# Substitutions in a minibinder against a DUF2190 family protein

The target was a DUF2190 family protein from a Rhodocyclaceae bacterium.

Target sequence: MLTLHDIPGDHLAQIPVEPCLAATATVFVGTWYAPYKCKVTAVRFLPTLATTGNTTNTKNLNVILDDGTPAEIGNYDLPTGTNLVAGTPVALDVPAETAMAAGQCLRFEVEKVGTGVLVGAGTWLVTYVGG

Starting binder sequence: QSLTYTVAVRRAGDRVAYPYLSDAERAKFSPAQLRQIRAARKEARKEGQKLKPGETRFRTVRLTDQ

All structures and effects on binding described here were computed rather than measured, and they may be mistaken.

## The binder's strands and neighbouring positions

The first step made S22T in a binder loop. The starting design could not be placed reliably on the target, so Ser22 had no known partner. With this substitution, the binder's predicted engagement was impaired. Threonine adds a methyl group beside the hydroxyl, but the variant also lacked a dependable placement, and no contact explained the decline.

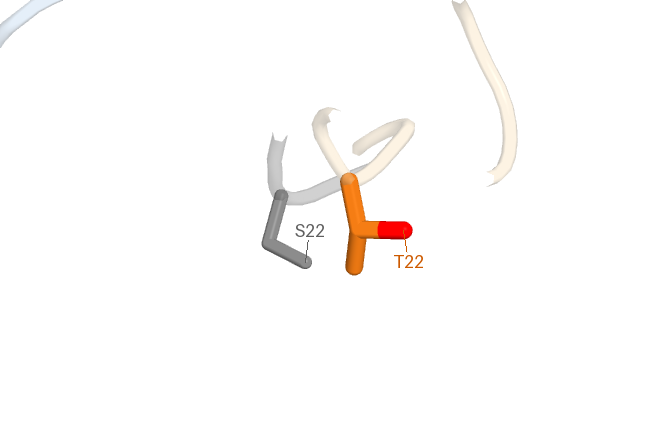
The S22T site, with no target residue close enough to draw; close-ups show the old side chain in gray, the new one in orange and target residues in blue. The close-ups each come from a single predicted structure, whose polar contacts are dashed; some don't hold up in repeat predictions, and the text doesn't count them.

Y18F removed the hydroxyl from Tyr18, on the binder's second strand, whose contacts were likewise undefined. Swapping it in gave a binder expected to bind much like the running best, still the starting design. Phe18 formed a backbone hydrogen bond with the target's Glu72, an interaction that requires no particular side chain.

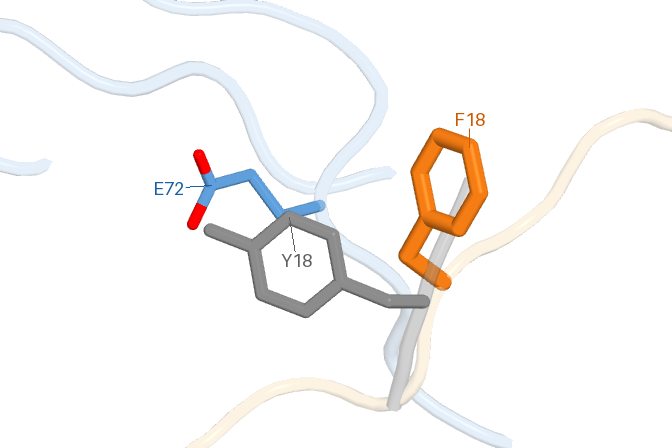
Y18F beside the target's Glu72.

Q49S shortened Gln49 in the binder's second helix, again with no established contacts to lose. Carrying it, the binder was predicted to attach less firmly. Serine has less reach than glutamine, but the complex remained too uncertain to assign a cause.

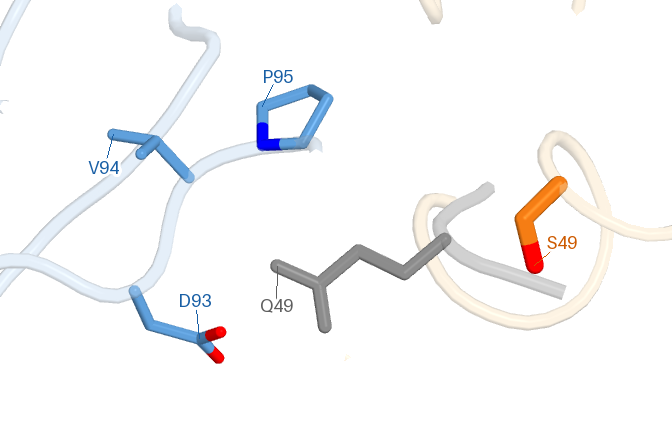
Q49S with the target's Asp93, Val94 and Pro95.

The next step, V16I, enlarged Val16, a second-strand residue with no known partner. Predicted binding held about level. Both side chains are branched and hydrophobic, and the extra carbon did not settle the binder on the target.

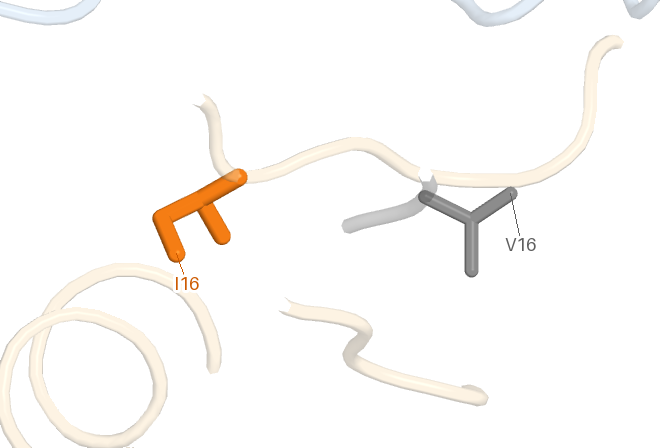
V16I, with the old binder laid onto the new pose and no target residue near enough to draw.

Y18Q and F58V were then made together, replacing aromatic residues on the binder's second and third strands, neither with defined contacts. Once the binder took on both, its predicted engagement was greatly enhanced, and this design became the running best. Gln18 formed a backbone hydrogen bond with the target's Glu72, while Val58 made no lasting contact. Phe18 had formed the same bond without benefit, so that bond alone was unlikely to account for the gain. Removing bulky rings may have altered how the binder's strands were presented, but neither substitution could be credited separately.

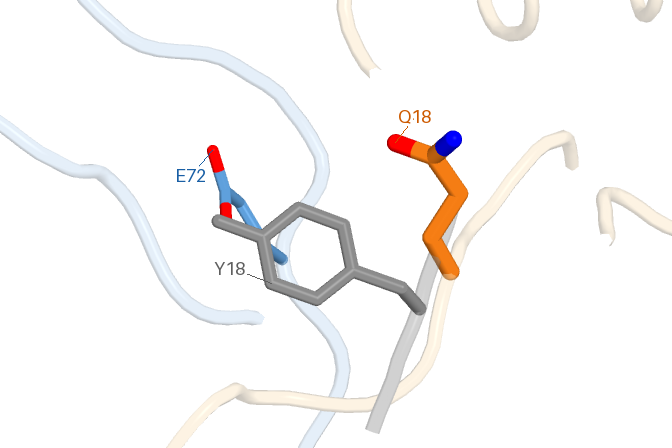
Y18Q, made together with F58V, beside the target's Glu72.

## The binder's loops and C-terminal end

D14L replaced Asp14, in the loop before the binder's second strand. The aspartate lay against the target's Lys39 and formed a salt bridge with it, sat near the similarly charged Glu97, and hydrogen-bonded to Ala99 through the backbone. Swapping in leucine produced a weaker predicted binder, which was set aside. Leu14 kept only the packing against Lys39. Elsewhere, the binder's Tyr20 left the target's Ala71, and its Gln49 lost a hydrogen bond to the Ala96 backbone. A bulky hydrophobic residue may have kept this loop from lying well against Ala99.

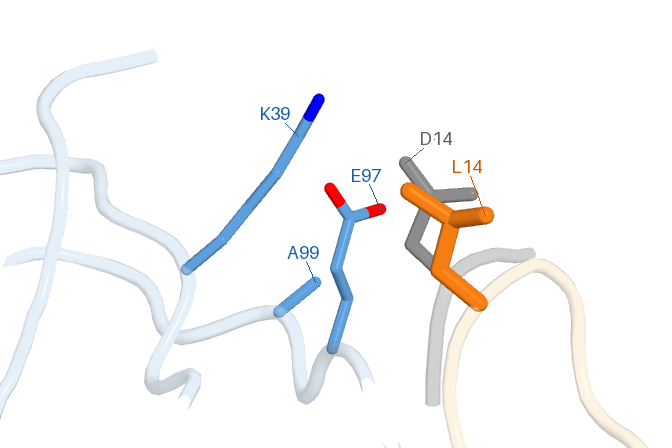
D14L with the target's Lys39, Glu97 and Ala99.

D65N neutralised Asp65, near the binder's C-terminus, which had no persistent contact with the target. The binder carrying it was predicted to attach more firmly and became the running best. Asn65 made no regular contact either, and the binder lost Asp14's packing on Lys39, Tyr20's packing on Ala71 and Arg45's hydrogen bond to Asn75. The contacts therefore did not explain the gain. One possibility was that removing a negative charge suited an acidic target surface.

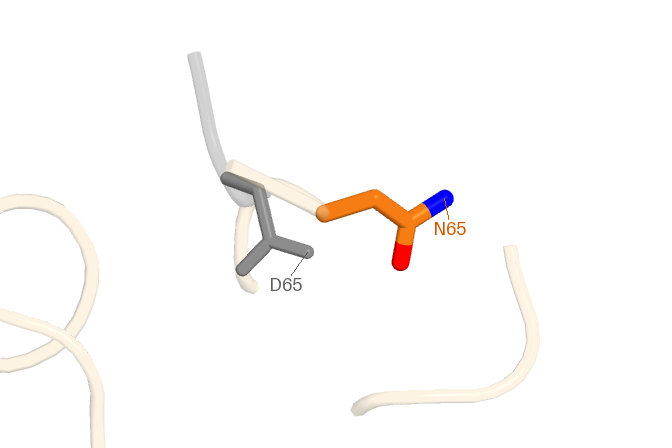
The D65N site, with no target residue within drawing range.

G13N added a polar side chain at the binder's Gly13, a loop residue without a stable partner. Predicted binding was essentially unchanged, and glycine was retained. Asn13 only grazed the target's Ala99, apparently too lightly to matter.

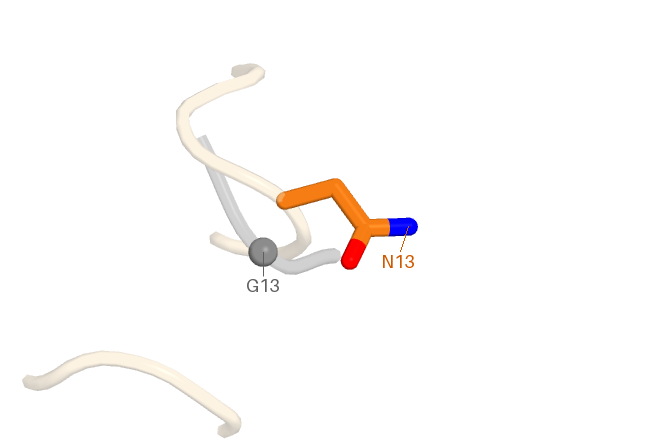
The G13N site, shown without target residues because none lies close enough.

D14N exchanged the binder's Asp14, still salt-bridged to the target's Lys39, for its neutral amide counterpart. With this substitution, predicted engagement was impaired. Asn14 lost the bridge and merely brushed Ala99. The binder's Arg45 regained its hydrogen bond to Asn75, but Arg38 lost a salt bridge to Asp77 and Gln49 its bond to Ala96. Asparagine may have kept aspartate's constraints on the loop while giving up the compensating charge pair.

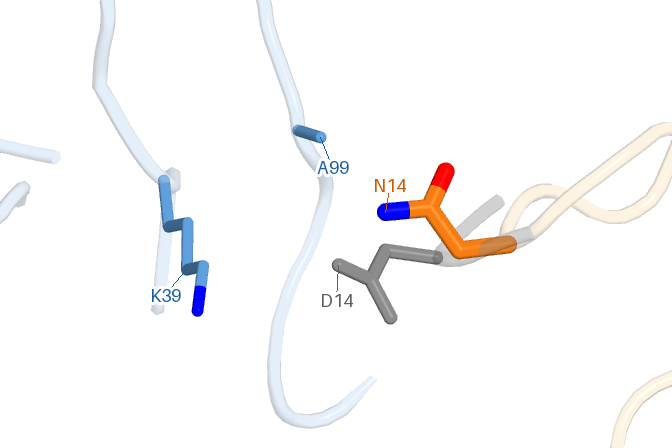
D14N with the target's Lys39 and Ala99.

## The binder's helices and the acidic face

R41K changed Arg41, in the binder's second helix, which formed a salt bridge with the target's Glu72. Swapping in lysine left a far weaker binder in the prediction. Lys41 still bridged to Glu72, although the binder's Gln49 lost its hydrogen bond to the Ala96 backbone. Charge alone thus seemed insufficient. Arginine's longer reach and broad guanidinium group may have held the helix in a position that lysine could not maintain.

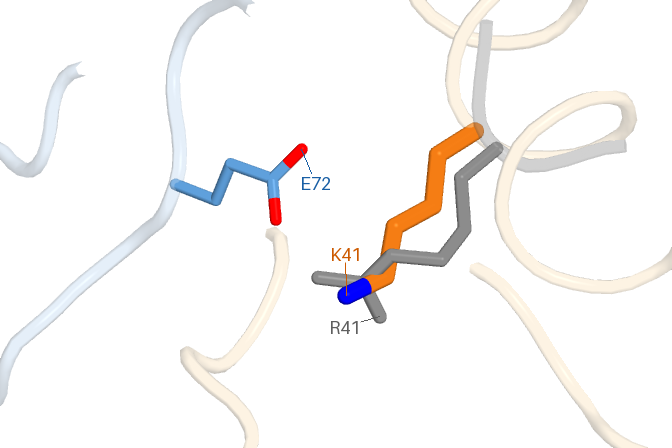
R41K beside the target's Glu72.

K42L altered the adjacent binder residue, Lys42, which rested against the target's Asp93 and formed a salt bridge with it. Carrying leucine, the binder was predicted to attach much less firmly and could no longer be positioned reliably. Leucine offers hydrocarbon for packing but cannot pair with a carboxylate, suggesting that the positive charge was important here.

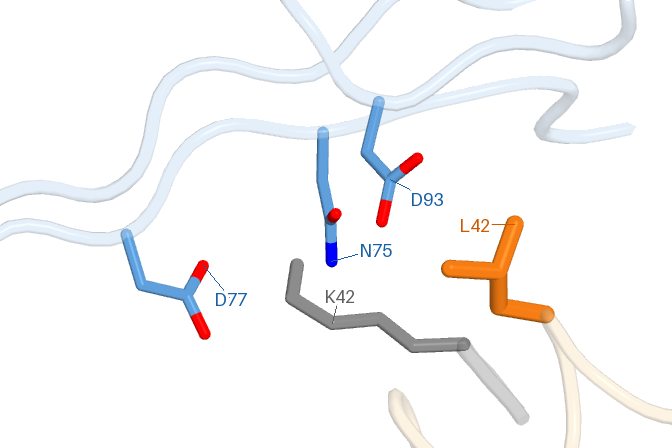
K42L with the target's Asn75, Asp77 and Asp93.

In the binder's first helix, R26H replaced Arg26, which bridged to the target's Glu109 and Glu111 and also packed against the latter. Predicted binding worsened sharply, and no dependable complex remained. Histidine is shorter and mostly uncharged at neutral pH, so it probably could not engage both glutamates.

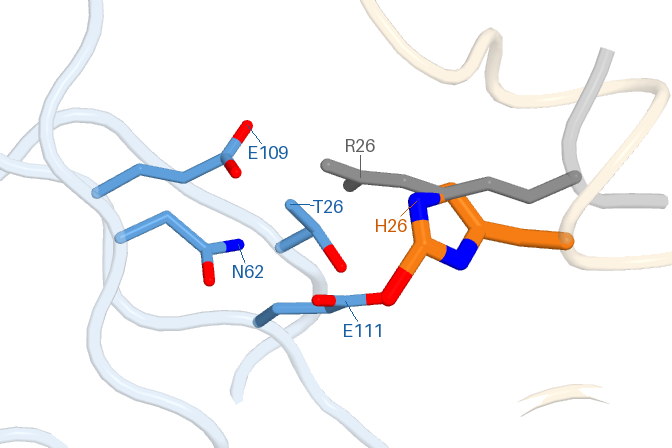
R26H with the target's Thr26, Asn62, Glu109 and Glu111.

R38Q and Q49F were introduced together in the binder's second helix. Arg38 had packed on the target's Asn60 and bridged to Asp77 and Glu111, while Gln49 had packed on Pro95 and hydrogen-bonded to the Ala96 backbone. When the binder took on both, predicted engagement was severely impaired, and its placement became uncertain. Glutamine cannot form salt bridges, and phenylalanine's side chain cannot donate that hydrogen bond. Either loss, or both, could have been responsible.

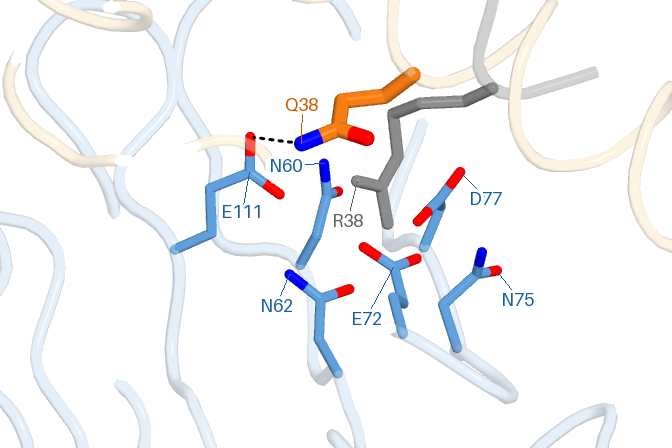
R38Q, made together with Q49F, with the target's Asn60, Asn62, Glu72, Asn75, Asp77 and Glu111.

## The edges of the interface and the Asp93 site

D14G removed the side chain of the binder's Asp14, and with it the salt bridge to the target's Lys39. This swap gave a stronger predicted binder, which became the running best. Gly14 formed a backbone hydrogen bond with Ala99, the neighbouring Arg15 packed on the target's Thr98, and Arg45 recovered its bond to Asn75. The Lys39 bridge was therefore dispensable, and its loss could not alone explain the results with leucine and asparagine. Glycine's small size and backbone freedom probably let the loop approach the target more closely.

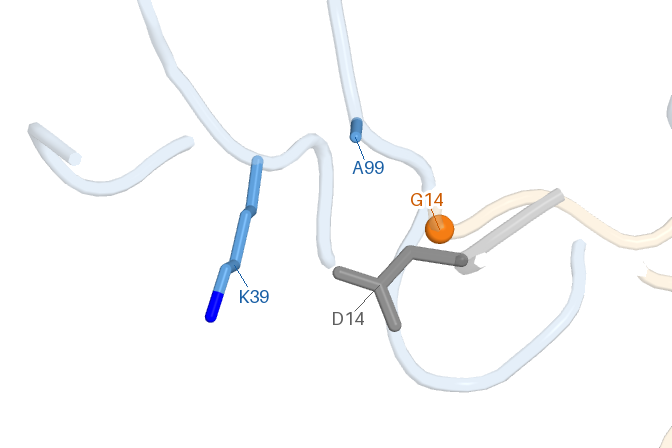
D14G with the target's Lys39 and Ala99.

P19A replaced Pro19, on the binder's second strand, which lightly touched the target's Pro70, Ala71 and Glu72. The binder carrying it was expected to attach with about equal firmness, and proline was kept. Ala19 made the same faint contacts, suggesting that the proline ring contributed little.

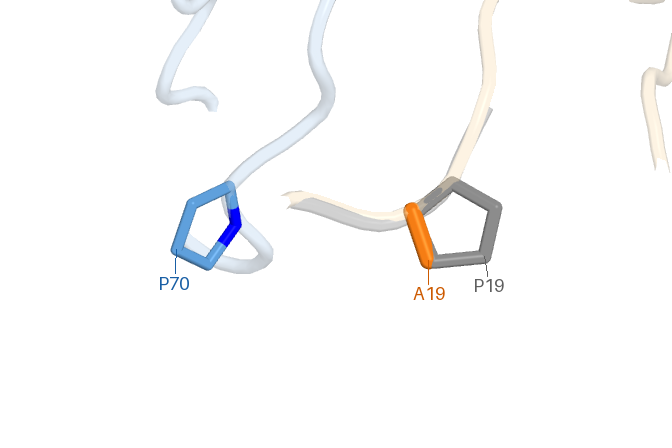
P19A beside the target's Pro70.

K42E reversed the charge of the binder's Lys42, which at this stage hydrogen-bonded to the target's Asn75 and bridged to Asp93. Predicted binding worsened greatly, and the binder lost its defined placement. Glutamate would probably be repelled by Asp93. Together with the leucine result, this pointed to a need for positive charge at this position.

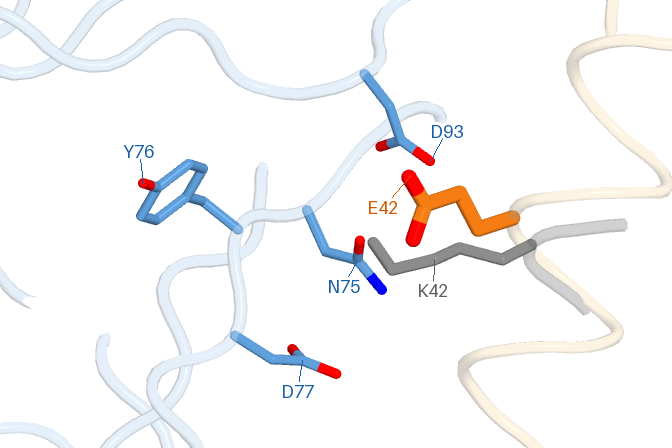
K42E with the target's Asn75, Tyr76, Asp77 and Asp93.

S22T was then made on the current running best, in which the binder's Ser22 had no sustained target contact. Predicted engagement was roughly preserved, and serine was retained. Thr22 also stayed clear of the target. The earlier penalty for this substitution did not recur, so its effect appeared to depend on the surrounding design.

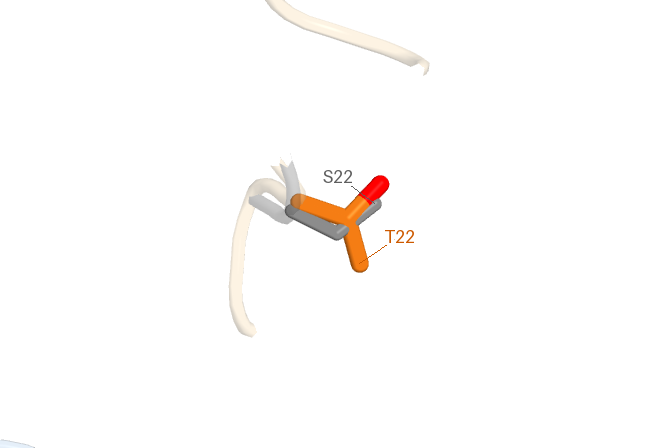
S22T in the later design, with no target residue close enough to draw.

## The resulting interface

The best design overall carried D14G, Y18Q, F58V and D65N. It was predicted to bind far better than the starting design, with a confidently modelled interface.

Final binder sequence: QSLTYTVAVRRAGGRVAQPYLSDAERAKFSPAQLRQIRAARKEARKEGQKLKPGETRVRTVRLTNQ

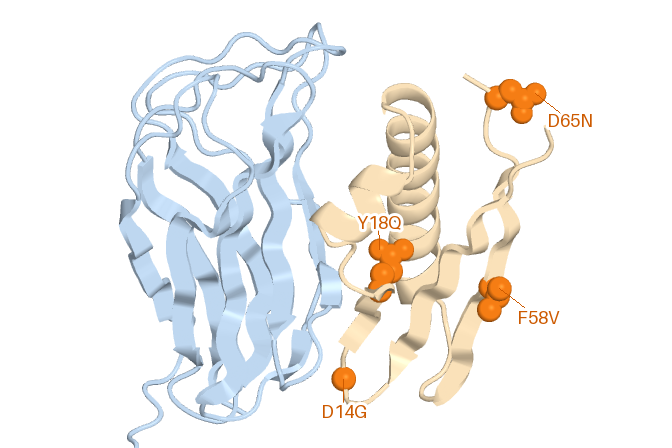
The whole final complex, with the target in pale blue, the binder in pale orange and the side chains that differ from the start as orange spheres.

The predictions favoured long, positively charged binder side chains against the target's acidic face. Arg26 paired with Glu109 and Glu111, Arg41 with Glu72, and Lys42 with Asp93, and each single replacement tried at these positions was very costly. Arg38 bridged to Glu72 and Glu111, and Arg45 to Glu72 and Asp93, although neither was tested alone. At the end of that helix region, Gln49 packed on Pro95 and supplied a hydrogen bond to the Ala96 backbone.

Backbone pairing formed the other part of the modelled interface, joining the binder's Gly14, Gln18 and Tyr20 to the target's Ala99, Glu72 and Pro70. Among the untested side chains, Arg15 bridged to Asp67, and Tyr20 set its ring against Phe28 and Ile64 while hydrogen-bonding to Glu109. The binder's Val16 added hydrophobic packing on Pro95.

The predictions thus favoured glycine at binder position 14, Gln18 and Val58 as a pair, and neutral asparagine at 65, with some latitude at 13, 19 and 22. They argued against leucine or asparagine at 14, histidine at 26, a neutral hydrophobic or acidic residue at 42, and even the conservative exchange of arginine for lysine at 41.